Engineer: What surface of the BclA C-terminal domain does this antibody Fv cover? The starting sequences follow.

Target: MGMKTIGRFTYDNATVSAVAAGEAIPVPNITVSTGCISCDGKNITINKPGVYEILCNFTFTATATGPIETQMYRGGNPIPGAHAVDTATTIGNYTSQAFHAVVTVPCNAPQAIINVKANYDTSVRVANIIVIKVA

Binder: VH: EVQLVESGGGLIQPGGSLRLSCAASGLSIEYNFISWVRQAPGKGLEWVSVIRHEAKDLYADSVKGRFTISRDNSKNTLYLQMNSLRAEDTAVYYCARFTLESASWGQGTLVTVSS VL: DIQMTQSPSSLSASVGDRVTITCQASQDITSDVNWYQQKPGKAPKLLIYDASRLATGVPSRFSGSGSGTDFTFTISSLQPEDIATYYCQQSYNSPRTFGQGTRLEIK

The predicted pose of the binder on its target:
Amino acid sequence: MGMKTIGRFTYDNATVSAVAAGEAIPVPNITVSTGCISCDGKNITINKPGVYEILCNFTFTATATGPIETQMYRGGNPIPGAHAVDTATTIGNYTSQAFHAVVTVPCNAPQAIINVKANYDTSVRVANIIVIKVA
Amino acid sequence: EVQLVESGGGLIQPGGSLRLSCAASGLSIEYNFISWVRQAPGKGLEWVSVIRHEAKDLYADSVKGRFTISRDNSKNTLYLQMNSLRAEDTAVYYCARFTLESASWGQGTLVTVSS
Amino acid sequence: DIQMTQSPSSLSASVGDRVTITCQASQDITSDVNWYQQKPGKAPKLLIYDASRLATGVPSRFSGSGSGTDFTFTISSLQPEDIATYYCQQSYNSPRTFGQGTRLEIK
């Protein structure tokens, strides 16, 4: 097995973290971070060309009834298919979401900035984002 | 539909106190971040305070120690207690709620601080 | 707090002109900028969110662009009803701070 390029960034605490709608979900704990993948606490930076798989799961408190959506962004643009939608029936209950993306970082633009946002104010019980270079 | 209605503005002397209210419908004050934003006559928008779900309230340095944001969840109403008022606190005060794709503002309530 | 510096402070243009307003953040905020229109005596109205995304019901002559620290708001063909003050707002963290505003007038 060659040198792996992997990052894992989390929040996992019984004391929930408040997140405003449209702010990036915090993942301040760096559990794994190799050379070209870093995180400032909510924005993950990939600094080398390659193909990367990005896996995430979250548990939030529901702040409204109706559809609740989280979405992964690359440089402020939504990544198609990298989102989850749930329907909250009770405000204050936990909602769990998971989704994945594959992104290509090209040689001529060798940086990508990744984050995840919710369309609502929320409190984060769990956030987990894993970035793996696969090619 | 989200609606925010401010009240409690008026004329007050320097050093006085006022409490502003923001009655909300179409959203829960308990679970949303709600801000007070003010605008002095002829001036720009200035953030004043935000109440946050399960987090510390935040205040602009210019009002810290004098203003207190609070809420009554049973009435779905946000408050701004303003103490030790100064002439530079003269402004229209808005309550506002921001989401990813939208913003809801009240109509504003005027606070005038003059002798 | 993230400071938002907006330019110009005032602007005069003719109907049909292309109008450009800029905003600079004191730190990298990715694409987390909103643009508001405020007419005298009214609350601000959201036009653009996340730097470039048009809010519901907003005419397509309004647009935005930028990332990092430098952001641009554009009216492609100025209309008489666009007389207002325009504000940028960062949505990167709390508190959501505003630029100083740009007063737009029609010649």

Analyst: A patch of loops and short strand segments, mixing small side chains with charged ones. All structures and binding outcomes here are computed estimates, and none has been measured. Numbering is sequential along each chain; binder residues are marked heavy or light, and the rest are the target's.

Heavy Phe33 lies across Ala18, Val19, Ala20 and Asp121, while light Asp32 and light Asp50 form salt bridges with Lys117.

Engineer: The first step pairs heavy T99R with light S91E. What happens?

Analyst: A much weaker binder is expected. Heavy Thr99 grazes Ala21 and Asn119, and light Ser91 grazes Gly22 and Glu23. The variant has no reliable pose; long, charged replacements may crowd this spot.

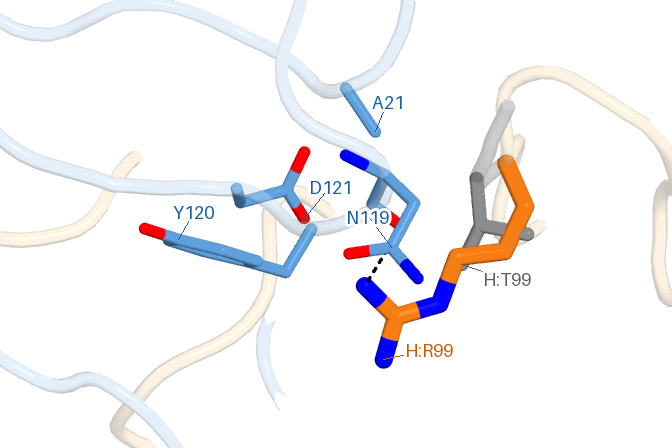
Heavy T99R near Ala21, Asn119, Tyr120 and Asp121, with the old side chain gray, the new one orange and target residues blue. Dashes in these pictures mark polar contacts in a single prediction; the text counts only contacts that most of the models share.

Engineer: What about heavy E54W with light Y92R?

Analyst: This pair is expected to bind far more weakly. Heavy Glu54 in CDR-H2 rests on Val16, and light Tyr92 in CDR-L3 hydrogen-bonds to Lys42 and Asn43. With no dependable pose afterward, neither change can be singled out.

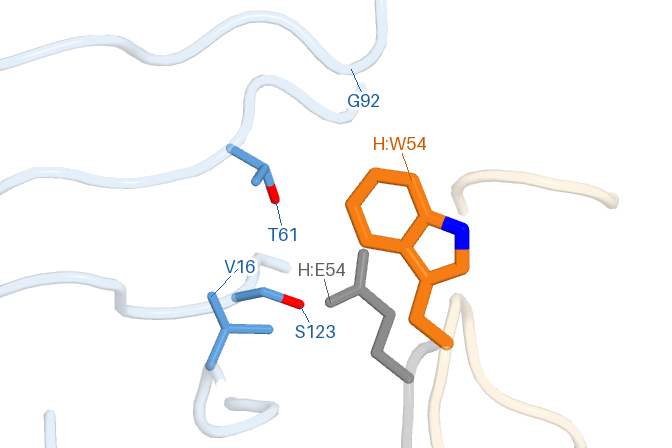
Heavy E54W, laid onto the earlier pose, near Val16, Thr61, Gly92 and Ser123.

Engineer: And heavy E54F with heavy L100V?

Analyst: Again the prediction is a much weaker binder, with no settled pose. Heavy Leu100 in CDR-H3 touches Gly22 and Asn119, which a shorter valine might miss. Alternatively, heavy position 54 may not accept an aromatic ring.

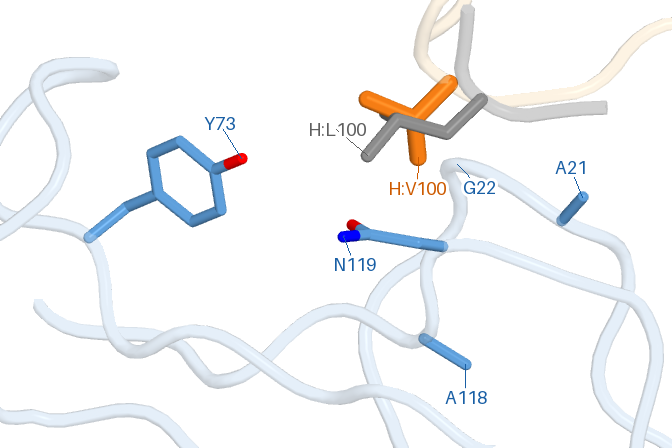
Heavy L100V near Ala21, Gly22, Tyr73, Ala118 and Asn119.

Engineer: Next come heavy E101S and light S94V.

Analyst: That is expected to be a stronger binder, and becomes the running best. Light Ser94's hydrogen bonds to Glu23 give way to a valine that only brushes Ala20 and Glu23. Heavy position 101 makes no lasting contact either way, but heavy Arg97 now meets Tyr120. Removing the glutamate may let CDR-H3 resettle, though neither change is isolated.

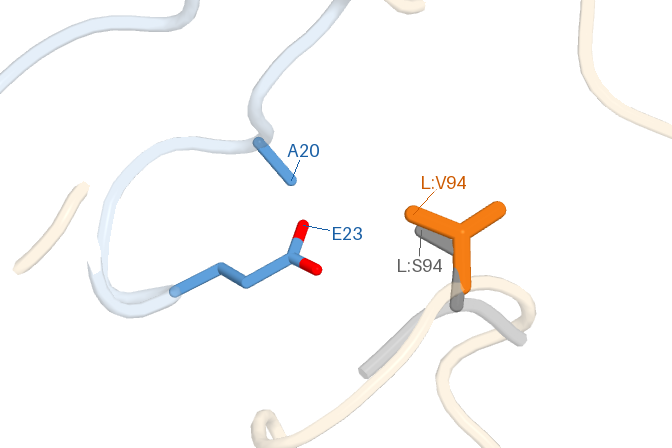
Light S94V beside Ala20 and Glu23.

Engineer: What does heavy R97M do on top of that?

Analyst: It gives what is expected to be a stronger binder, and is carried forward. At the base of CDR-H3, methionine gives up arginine's contact with Tyr120, while light Tyr92 gains a hydrogen bond to Asp40. Any benefit seems indirect, perhaps through loop shape.

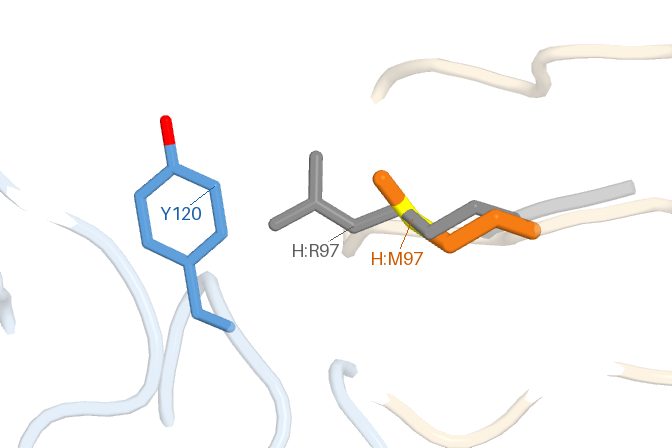
Heavy R97M near Tyr120.

Engineer: How does heavy F33I fare, in CDR-H1?

Analyst: Predicted binding is about the same, so phenylalanine stays. Isoleucine keeps Ala20 and the backbone hydrogen bond to Asp121 but loses Ala18 and Val19, and heavy Glu54 leaves Val16. New hydrogen bonds from heavy Asn32 to Thr63 and Asp121 may compensate.

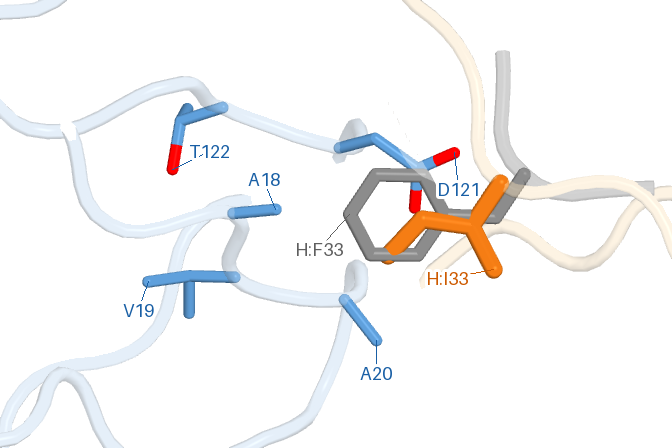
Heavy F33I beside Ala18, Val19, Ala20, Asp121 and Thr122.

Engineer: Now heavy L100H with light T30I?

Analyst: Together they are expected to make a stronger binder, the new running best. Histidine keeps leucine's backbone hydrogen bond and packing with Asn119, adding Gly22 and Tyr73. In CDR-L1, light Ile30 settles against Asn43 and Gly75, where threonine hardly touched the target. Heavy Arg52 also engages Ala18 and Thr122, and heavy Asn32 bonds to Thr63, while light Tyr92 releases Asp40.

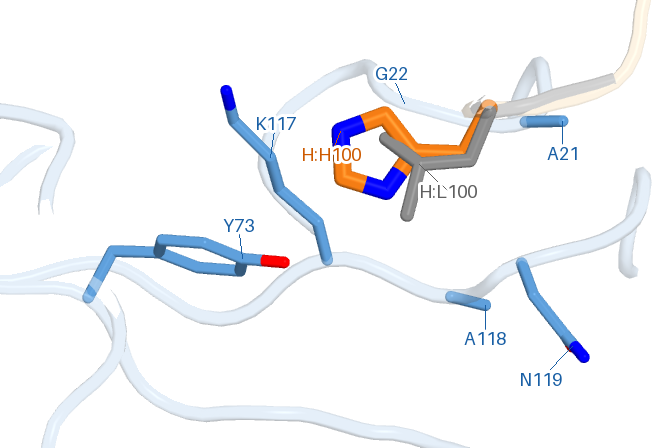
Heavy L100H among Ala21, Gly22, Tyr73, Lys117, Ala118 and Asn119.

Engineer: And heavy F98H, in the same CDR-H3 loop?

Analyst: Expect a far weaker binder. Either ring only skims Ala21 and Asp121. Heavy Asn32 loses a hydrogen bond to Thr63 and light Val94 gains a backbone one to Glu23, which hardly explains the drop. Phenylalanine may support the loop from within.

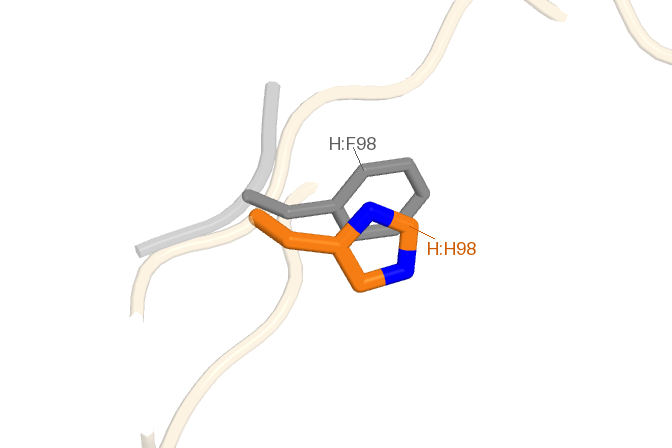
Heavy F98H, with no target residue close enough to draw.

Engineer: What of light D32K plus light V94R?

Analyst: The result is expected to be a much weaker binder, and its pose is uncertain. Lysine would turn light Asp32's salt bridge with Lys117 into repulsion, though arginine's bulk near Ala20 and Glu23 could also matter.

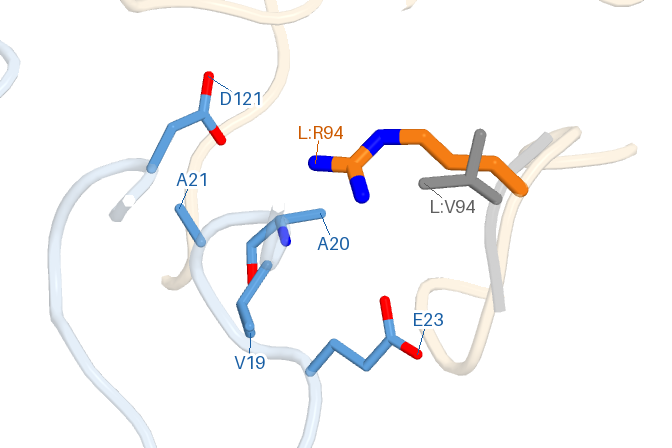
Light V94R, laid onto the earlier pose, near Val19, Ala20, Ala21, Glu23 and Asp121.

Engineer: Then heavy F33W with light S91T?

Analyst: Far weaker binding is predicted, without a trustworthy pose. Both changes add bulk, one over Ala18 to Ala20 and the other by Gly22 and Glu23, where room may be scarce.

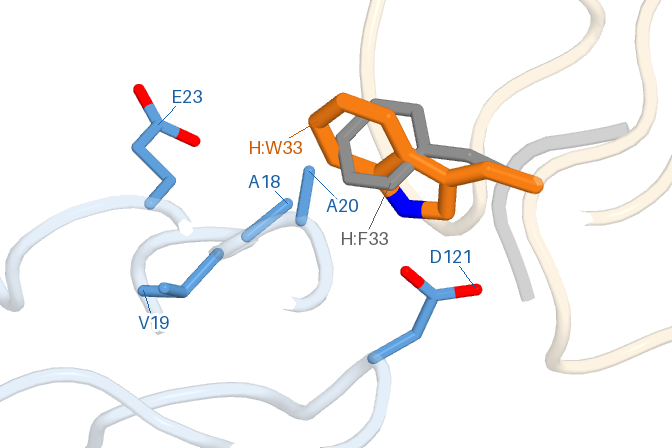
Heavy F33W near Ala18, Val19, Ala20, Glu23 and Asp121.

Engineer: How about heavy N32E and light N93L?

Analyst: These too are expected to give a much weaker binder. Heavy Asn32 hydrogen-bonds to Thr63, and light Asn93 to Lys42. No clear pose emerges, but glutamate's side chain lacks the amide donor, and leucine's cannot hydrogen-bond at all.

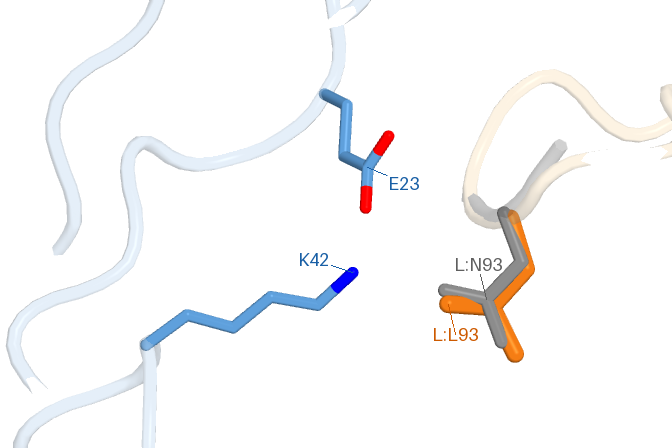
Light N93L, laid onto the earlier pose, near Glu23 and Lys42.

Engineer: What comes of heavy H100L with light V94T?

Analyst: The variant is expected to be neither stronger nor weaker, and is set aside. Leucine holds Asn119 but drops Gly22 and Tyr73. Threonine restores hydrogen bonds to Glu23, while heavy Arg52 loses Ala18, Thr122 and Ser123.

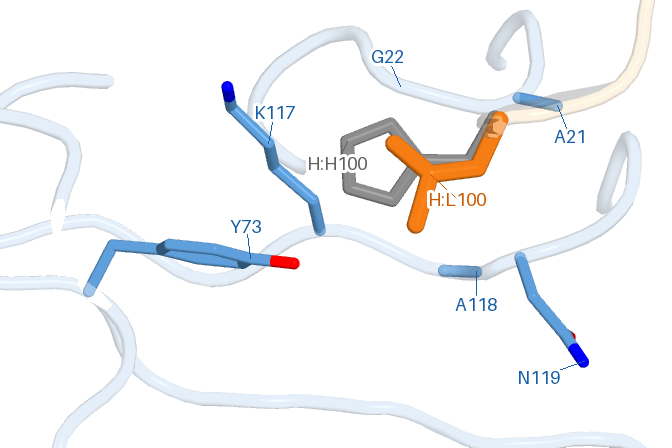
Heavy H100L by Ala21, Gly22, Tyr73, Lys117, Ala118 and Asn119.

Engineer: And heavy H100L alone?

Analyst: An equally strong binder is expected, so histidine remains. Leucine again keeps only Asn119, suggesting that the ring's extra contacts add little and that light T30I supplied the earlier gain.

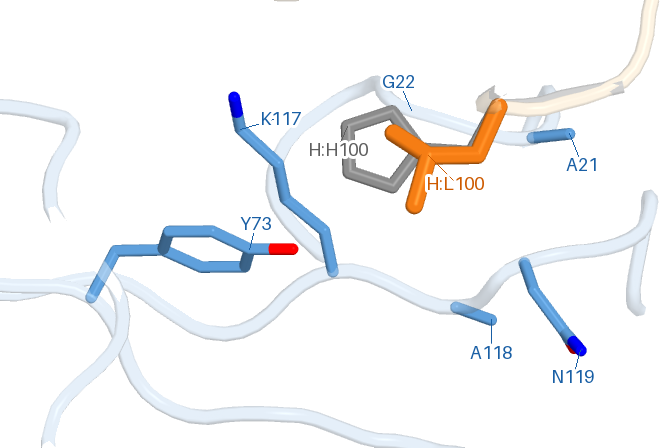
Heavy H100L near Gly22, Tyr73 and Asn119.

Engineer: What about heavy F33W with heavy R52S?

Analyst: That is expected to be a far weaker binder. Tryptophan retains Ala18, Ala20 and Asp121 but loses Val19. Serine scarcely reaches Ala18 and forfeits arginine's hydrogen bonds to Thr122 and Ser123, and heavy Asn32 and heavy Glu54 lose bonds too. Both variants with this tryptophan fare badly, though it never appears alone.

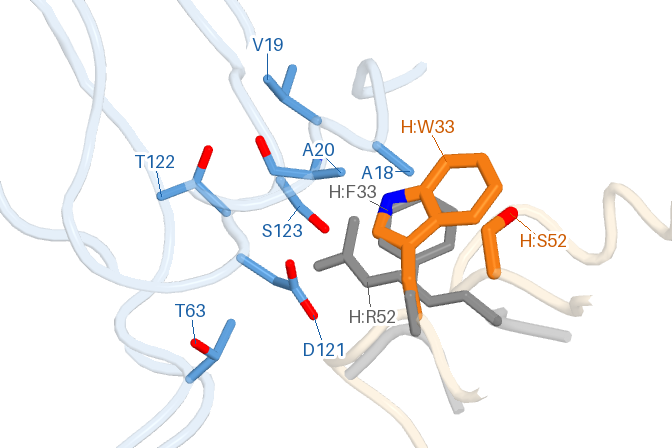
Heavy F33W and heavy R52S near Ala18, Val19, Ala20, Thr63, Asp121, Thr122 and Ser123.

Engineer: What does light Y92R do by itself?

Analyst: A weaker binder is expected. Arginine forms a salt bridge with Asp40 but surrenders tyrosine's packing on Lys42 and its hydrogen bonds to Lys42 and Asn43. The charge pair apparently cannot repay that loss.

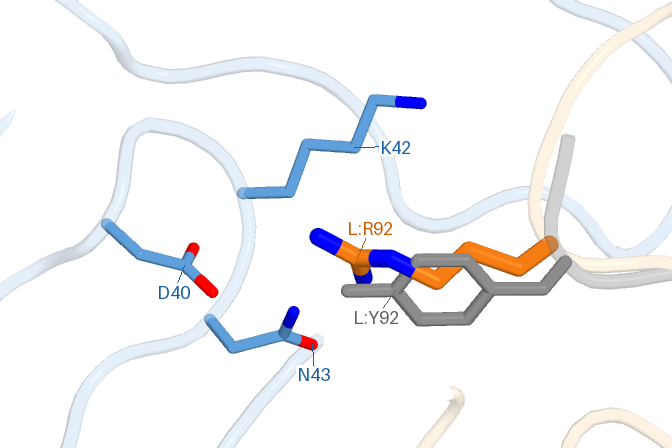
Light Y92R beside Asp40, Lys42 and Asn43.

Engineer: And heavy A55L with light D32S?

Analyst: Predicted binding is much weaker. Serine loses the salt bridge to Lys117, leucine loses alanine's faint touch on Ala18, and heavy Arg52 disengages. As with light D32K, the missing acid is a plausible cause, but has a companion change.

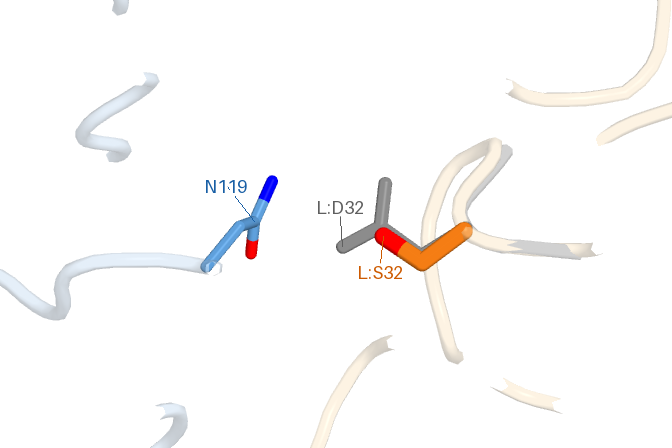
Light D32S near Asn119, with the old binder laid onto the new pose.

Engineer: How does heavy H100L do with light S31A?

Analyst: It is expected to be a comparable binder, leaving the running best unchanged. Leucine holds Asn119 as before. Light Ser31 only brushes Gly75 and Gly76, and alanine just Gly76, so the hydroxyl seems dispensable. Light Ile30 also slips off Asn43 at no evident cost.

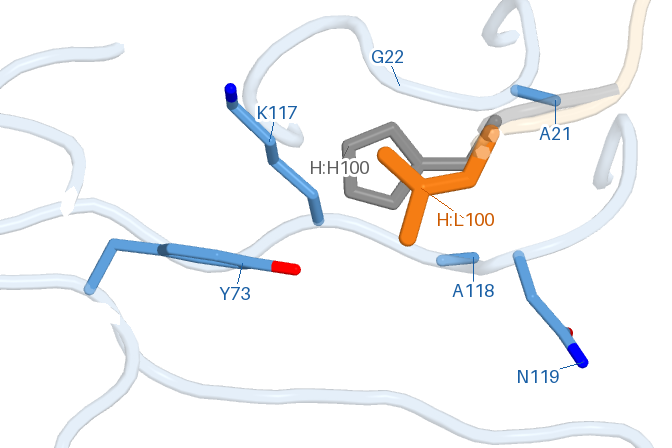
Heavy H100L with Gly22, Tyr73 and Asn119 nearby.

Engineer: Which design is best overall, and what does this target want?

Analyst: The best carries heavy R97M, L100H and E101S with light T30I and S94V. It is expected to be a far stronger binder than the start, with a confidently modelled interface.

Final design: VH: EVQLVESGGGLIQPGGSLRLSCAASGLSIEYNFISWVRQAPGKGLEWVSVIRHEAKDLYADSVKGRFTISRDNSKNTLYLQMNSLRAEDTAVYYCAMFTHSSASWGQGTLVTVSS VL: DIQMTQSPSSLSASVGDRVTITCQASQDIISDVNWYQQKPGKAPKLLIYDASRLATGVPSRFSGSGSGTDFTFTISSLQPEDIATYYCQQSYNVPRTFGQGTRLEIK

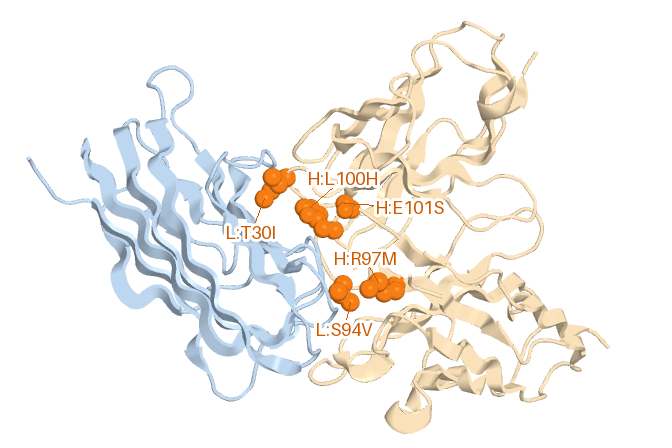
The final complex, with the target pale blue, the binder pale orange and side chains that differ from the start as orange spheres.

Analyst: The predictions favor acids at light 32 and 50 facing Lys117, tyrosine at light 92 against Lys42 and Asn43, and isoleucine at light 30 near Gly75. On the heavy chain, they favor phenylalanine or isoleucine at 33 over Ala20 and Asp121, and histidine or leucine at 100 against Asn119. Phenylalanine at heavy 98 and methionine at heavy 97 seem to help indirectly.

From paired changes only, they also favor keeping the hydrogen bonds of heavy Asn32, heavy Arg52 and light Asn93, and avoiding larger residues at heavy 33, 54 and 99 or light 91. Single changes argue against histidine at heavy 98 and against trading light Tyr92 for a salt bridge.